# Editing a nanobody against a cyanobacterial DUF1823 protein

An arginine stands on a helix of this target, a DUF1823 domain-containing protein from Cyanobacteriota, offering a positive charge beside a stretch of loops and hydrophobic side chains. All structures here are computed, and so is every verdict on whether an edit strengthens, weakens or maintains binding.

Target sequence: MTDLPPLNADTIWAILNDTIDDTIANRLVCHYLGYDDKTVDPQWLEAYPDPPNFIESRPAVVKLTRSIPPENKQLLKEQLGFGGYKVDELVPRKTRRATMANWLLSYMQQNQIPL

Starting nanobody: QVQLVESGGGLVQAGDSLRLSCAASGRSLSTFIMAWFRQAPGKEREFVAAIRWSDGKTYYADSVRGRFTISKDNAKNTVNLRMNSLKSEDTAIYYCAAVDVQILSDDGFEVDDYYWGQGTQVTVSS

The two are predicted to dock like this:
């Protein structure tokens, strides 16, 4: 749990396809939010002084969703061709992981990180 | 913000029927899938049935197909689950879910937002 996977398309697919565990996916988002190096925005620290758990906390994942720029809301489809989940897969754990994946893609685009 | 209130749970005997209702408030449901999930003790939450609000398309888990019927009432913003021929295996907490989605295909969805109700207990005794 101490090493993070690289931020690339393979890692995003691993989150979507459930081949990377919840803890690693969550640490990845918190890392790029700036919790590890204490660069996280004050608005995040005000709500979550410690790194949140986006899989277990609906308020945290809602805040994450709302932080994605409107033009980046569909990056999973646009950049990866993600076809979505089936209706029986629309459980909170899966859908929150997809939000985390989309947020990470948005971060990559905003910071010019190649897929 | 969507608020969901479930009702209609209870204790029944095998073979009985029950009707669950879920009242939604706060937003238009036009882009939502409304769903029922259930969770038995010691098991993961599992899908039961769903209805796509825009056109009324319904989806059912294999374990309930033919016994359960999901429907909606546009005027009341409610979703109903009529459960016939109940079995002991149907015992669970039933959760209403409202899933704001982008529809990518008939059964391919990307979630924008997700809301759960507090759940209603259904217990089926033999």
């Amino acid at each position: 749990m101490t090493d993070l996977p690289p931020l690339n398309a393979d890692t995003i697919w691993a989150i979507l396809n459930d081949t990377i565990d919840d803890t690693i996916a969550n640490r990845l988002v918190c890392h790029y939010l700036g919790y590890d190096d204490k660069t996280v925005d004050p608005q995040w620290l005000e709500a979550y002084p410690d790194p949140p758990n986006f899989i277990e906390s609906r308020p945290a994942v809602v805040k994450l969703t709302r932080s994605i720029p409107p033009e980046n809301k569909q990056l999973l489809k646009e950049q990866l061709g993600f076809g979505g989940y089936k209706v029986d897969e629309l459980v909170p754990r899966k859908t929150r992981r997809a939000t985390m994946a989309n947020w990470l893609l948005s971060y990559m685009q905003q910071n010019q990180i190649p897929l | 913000q969507v608020q969901l209130v479930e009702s209609g749970g209870g204790l029944v005997q095998a073979g009985d029927s029950l009707r669950l209702s879920c009242a939604a408030s706060g937003r238009s449901l036009s882009t939502f899938i409304m769903a029922w999930f259930r969770q038995a003790p010691g098991k993961e939450r599992e899908f039961v049935a769903a209805i796509r609000w825009s056109d009324g398309k319904t989806y059912y888990a294999d374990s309930v197909r033919g016994r359960f019927t999901i429907s909606k009432d546009n005027a009341k913003n409610t979703v109903n689950l009529r459960m016939n021929s109940l079995k002991s295996e149907d015992t669970a907490i039933y959760y209403c879910a409202a899933v704001d989605v982008q529809i990518l295909s008939d059964d391919g969805f990307e979630v924008d937002d997700y809301y759960w109700g507090q759940g209603t207990q259904v217990t089926v005794s033999s």

Numbering runs sequentially along each chain, without an antibody scheme. The arginine is target R58, which forms a salt bridge with D113 in the binder's CDR3. That loop also reaches target Y85, L90 and T95, while the binder's I33, F47 and Y59 gather around target V87. Each variant is made from the incumbent, the best design so far, and compared with it.

## L104Y

L104Y, in CDR3, is predicted to destabilize the complex severely. The binder's leucine lies against target K77 and G83, whereas the tyrosine variant cannot be placed reliably. A bulky ring may not fit so close to the target's backbone.

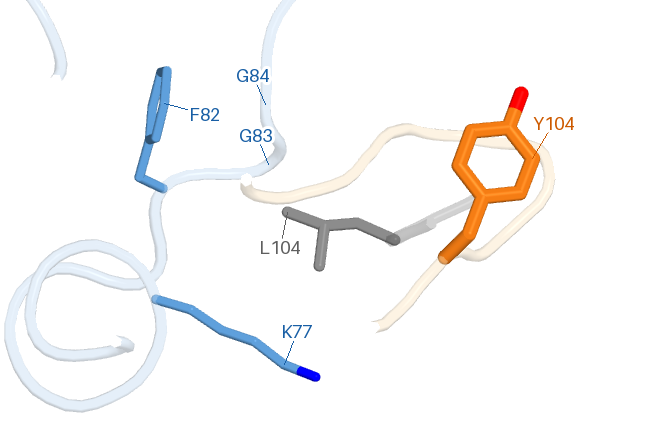
L104Y overlaid on the incumbent's pose near target K77, F82, G83 and G84, with the old side chain gray, the new one orange and target residues blue. The close-ups each come from a single predicted structure, whose polar contacts are dashed; a bond that most other predictions lack is treated as absent in the text.

## Y59H

In CDR2, Y59H comes out far behind in the prediction. The tyrosine rests against target V87, and with histidine no dependable binding geometry emerges. A smaller, more polar ring is probably a poor cover for valine.

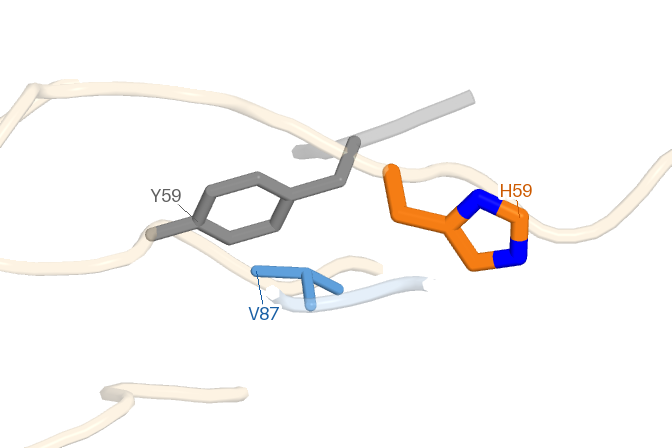
Y59H beside target V87.

## V99M

The CDR3 edit V99M is predicted to stabilize the complex. Valine only grazes target L90, but the longer, flexible methionine settles against it, plausibly improving hydrophobic burial. Elsewhere, binder L104 gains contact with target G84 and binder S105 hydrogen-bonds to the backbone of target G83, while binder Q102 loses its packing with target Q74. This variant becomes the incumbent.

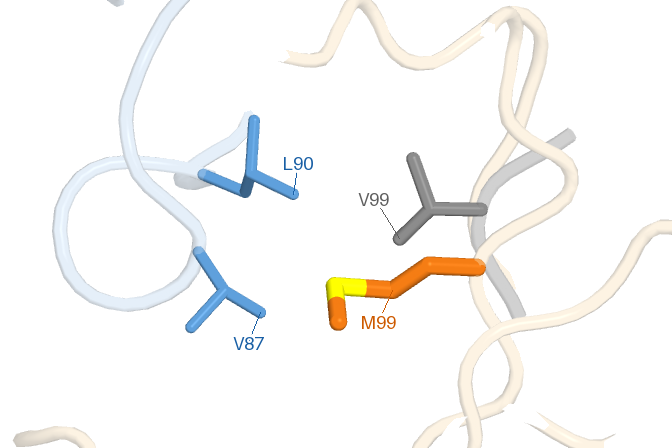
V99M with target V87 and L90.

## Y115L

Y115L, near the end of CDR3, falls far behind in the prediction. The incumbent's tyrosine only brushes target R58, yet the leucine variant has no trustworthy pose. So faint a contact does not explain the loss.

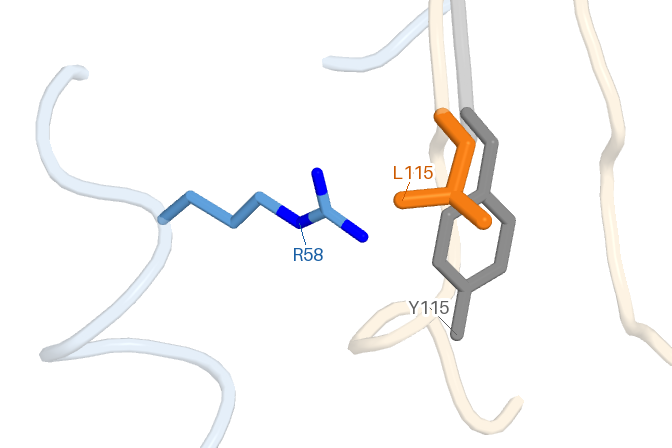
Y115L next to target R58.

## F109Y

F109Y leaves predicted stability about the same. Both CDR3 rings touch target L90, and both residues hydrogen-bond to target Y85, backbone to backbone. Binder D113 loses its salt bridge with target R58, at no evident net cost. The incumbent stays.

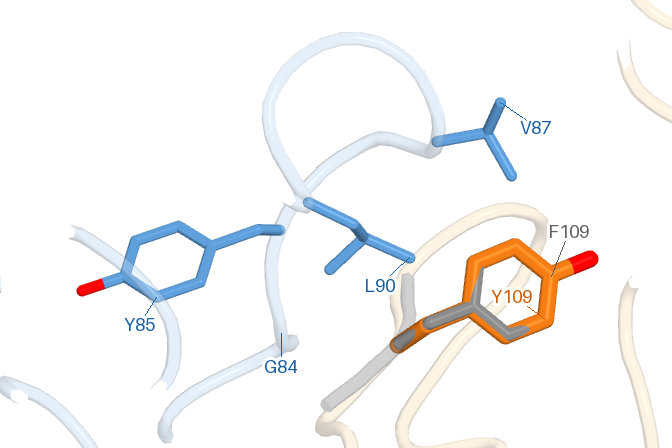
F109Y among target G84, Y85, V87 and L90.

## L104E, F109L, D113M and Y114I

Together, L104E, F109L, D113M and Y114I are predicted to destabilize the complex greatly. No reliable pose remains. These CDR3 edits put a charge against target F82 to G84, remove a ring from target L90, neutralize the partner of target R58 and replace a tyrosine that hydrogen-bonds to target L90, V91 and T95. The blame cannot be apportioned.

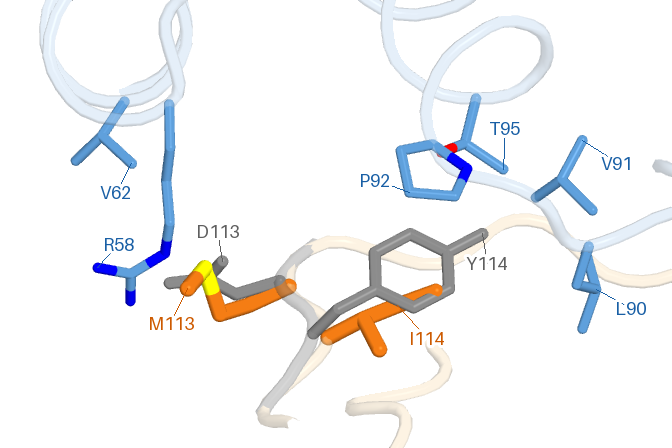
Y114I and D113M overlaid on the incumbent's pose, with target R58, V62, L90, V91, P92 and T95.

## Y115P

Y115P comes out far ahead in the prediction. Like tyrosine, proline scarcely meets target R58, but its neighbors shift. Binder D113 gains a backbone hydrogen bond to target R58 and contacts with target V61 and R96, while binder V111 eases off target L90, and binder Y114 off L90 and V91. Proline restricts the backbone, so it may hold CDR3 in a favorable shape that leucine cannot. The edit is carried forward.

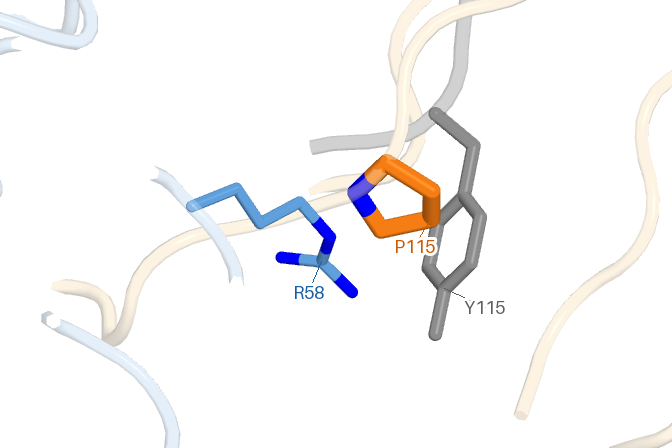
Y115P next to target R58.

## Q102R, I103P, F109Y and E110L

Combining Q102R, I103P, F109Y and E110L in CDR3 is predicted to stabilize the complex. Binder positions 102 and 103 still only skim target Q74 and K77. Binder Y109 keeps the backbone bond to target Y85, its ring trading target L90 for V87.

Binder E110 hardly reached target L76 and A98, whereas leucine nestles against target F82 and Y85, a natural match for their rings. Binder V111 also regains target L90. No single edit can be credited from this comparison, and all four enter the incumbent.

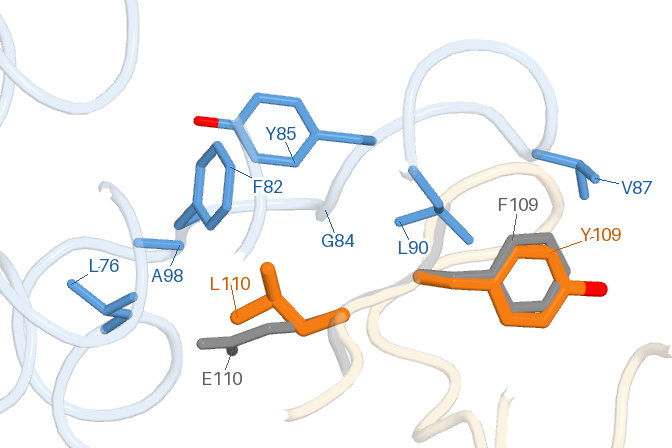
F109Y and E110L with target L76, F82, G84, Y85, V87, L90 and A98.

## D113K

With D113K, the design drops far behind in the prediction. The binder's aspartate now bridges target R58 and R96 and touches target V61. Lysine keeps only the backbone bond to R58, in a different pose. Repulsion from the arginines is the likely cause.

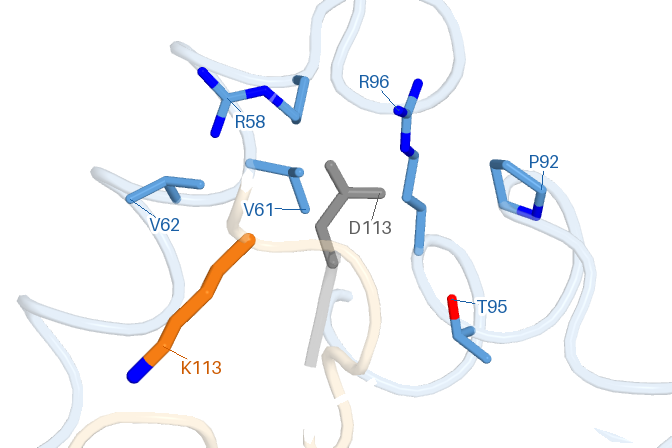
D113K with target R58, V61, V62, P92, T95 and R96.

## D113R

D113R is predicted to destabilize the complex sharply. It puts another positive group where aspartate paired with target R58 and R96, and no credible pose results, again suggesting a clash of charges.

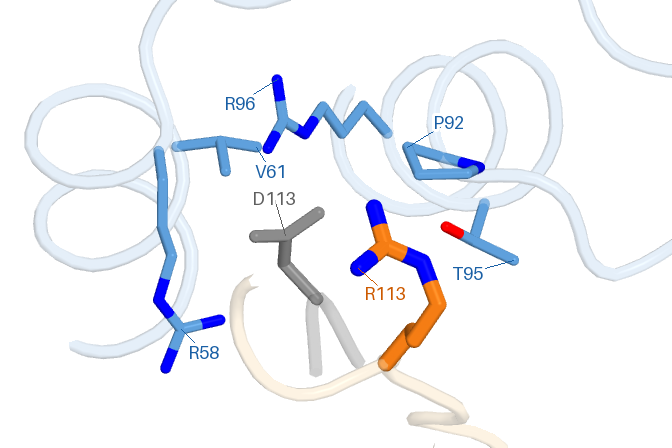
D113R overlaid on the incumbent's pose, with target R58, V61, P92, T95 and R96.

## R102E, Y109F, D112Y and Y114D

The CDR3 set R102E, Y109F, D112Y and Y114D comes out behind in the prediction. New contacts do form: binder E102 hydrogen-bonds to target Q74, binder F109 adds target L90, and binder Y112 reaches target T65 and K73. Binder D114 forms a salt bridge with target R96 but gives up the tyrosine's hydrogen bonds to target R58 and L90.

Meanwhile, binder L110 leaves target Y85, and binder D113 loses target V61 and its backbone bond to R58. These losses may outweigh the gains, though no one edit can be blamed.

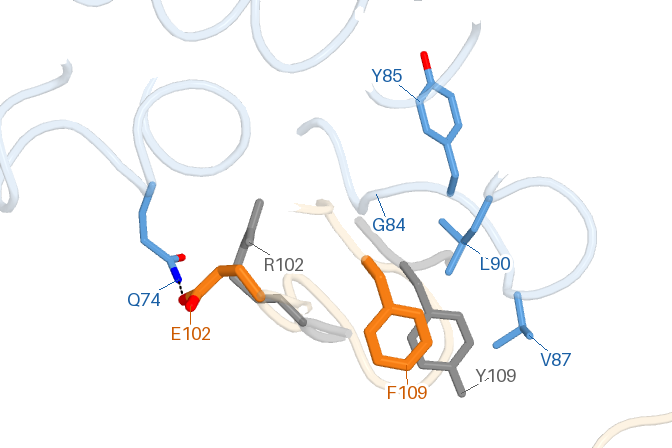
Y109F and R102E with target Q74, G84, Y85, V87 and L90.

## D113E

Predicted stability is essentially unchanged by D113E. Glutamate keeps the salt bridges to target R58 and R96 and reaches target V62, though the backbone bond to R58 goes. Charge seems to matter more than length here. The incumbent retains aspartate.

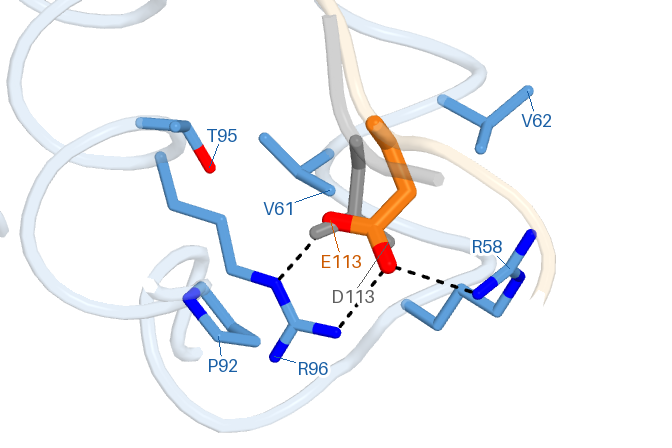
D113E with target R58, V61, V62, P92, T95 and R96.

## L110N

L110N is predicted to destabilize the complex. Leucine's contacts with target F82 and Y85 vanish, and asparagine merely grazes target A98. Binder V111 and D113 also lose contacts. This isolated edit suggests that the aromatic patch prefers a hydrophobic partner.

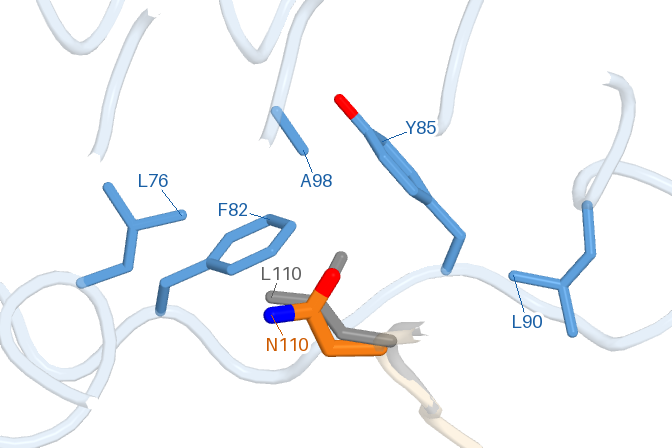
L110N among target L76, F82, Y85, L90 and A98.

## Y109F

Reverting with Y109F comes out level in the prediction. Either residue bonds to the backbone of target Y85 and leans on target V87, so the hydroxyl appears dispensable. The incumbent keeps tyrosine.

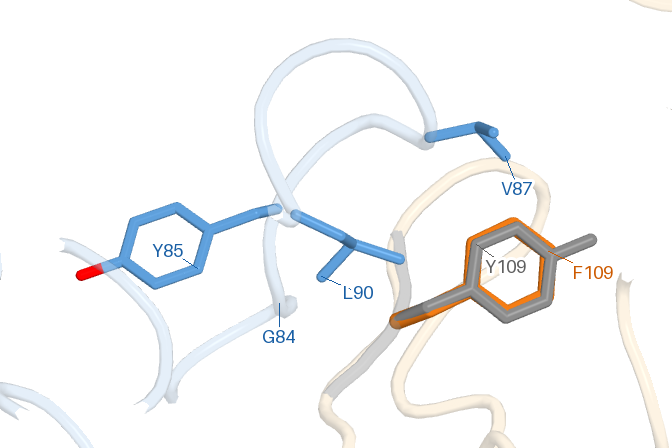
Y109F among target G84, Y85, V87 and L90.

## Y114W

Y114W ends up behind in the prediction. Tryptophan spreads over target L90, V91 and P92 and hydrogen-bonds to target T95. However, the tyrosine's bonds to target R58 and L90 disappear, as does binder D113's backbone bond to R58. The broader ring apparently fails to repay the disturbance.

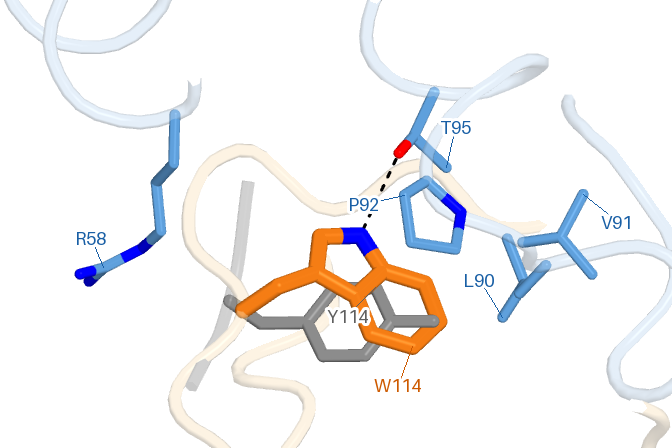
Y114W with target R58, L90, V91, P92 and T95.

## V111F

In CDR3, V111F is predicted to destabilize the complex substantially. Phenylalanine touches target L90 and T95 just as valine does, but binder D113 loses its backbone bond to target R58 and its packing with target V61 and R96. The extra bulk may lever the loop away.

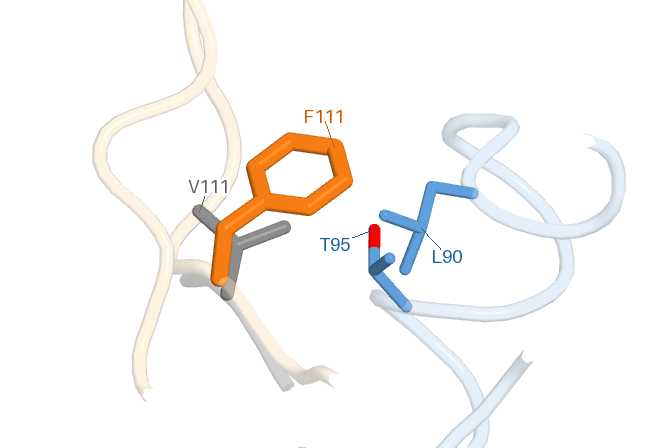
V111F against target L90 and T95.

## Y59F

Y59F makes little difference to predicted stability. Phenylalanine covers target V87 as tyrosine does. Set beside the histidine result, this points to the hydrophobic ring as the useful part. The incumbent stands.

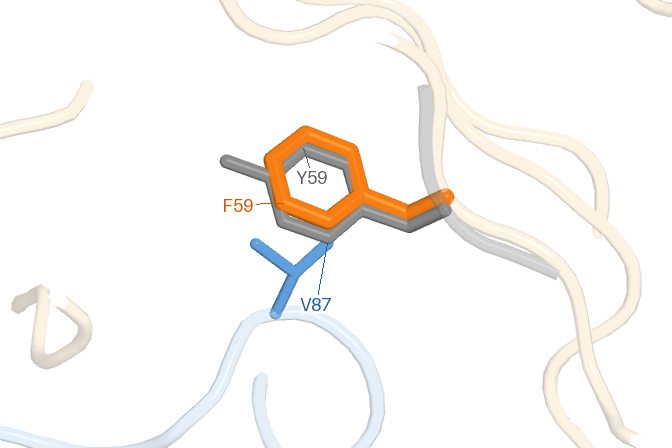
Y59F beside target V87.

## What the target wants

The best design carries V99M, Q102R, I103P, F109Y, E110L and Y115P. It comes out far ahead of the start in the prediction, with a confidently modelled interface.

Final nanobody: QVQLVESGGGLVQAGDSLRLSCAASGRSLSTFIMAWFRQAPGKEREFVAAIRWSDGKTYYADSVRGRFTISKDNAKNTVNLRMNSLKSEDTAIYYCAAMDVRPLSDDGYLVDDYPWGQGTQVTVSS

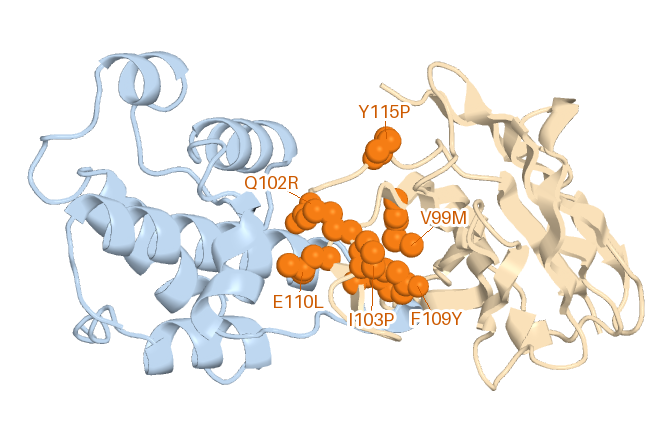
The final complex, with the target pale blue, the binder pale orange and side chains that differ from the start as orange spheres.

The predictions favor an acid, aspartate or glutamate, at binder position 113, facing target R58 and R96. They favor hydrophobic cover nearby: binder M99 and the compact V111 at target L90, binder L110 at target F82 and Y85, and tyrosine or phenylalanine at binder positions 59 and 109 around target V87. Binder L104 and Y114 are worth keeping for their fit and hydrogen bonds, and P115 probably helps through loop shape. The binder's I33, F37, F47 and W116 complete the interface but were never varied.

On the binder, the predictions argue against positive charge at 113, histidine at 59, asparagine at 110, leucine at 115 and added bulk at 104, 111 or 114.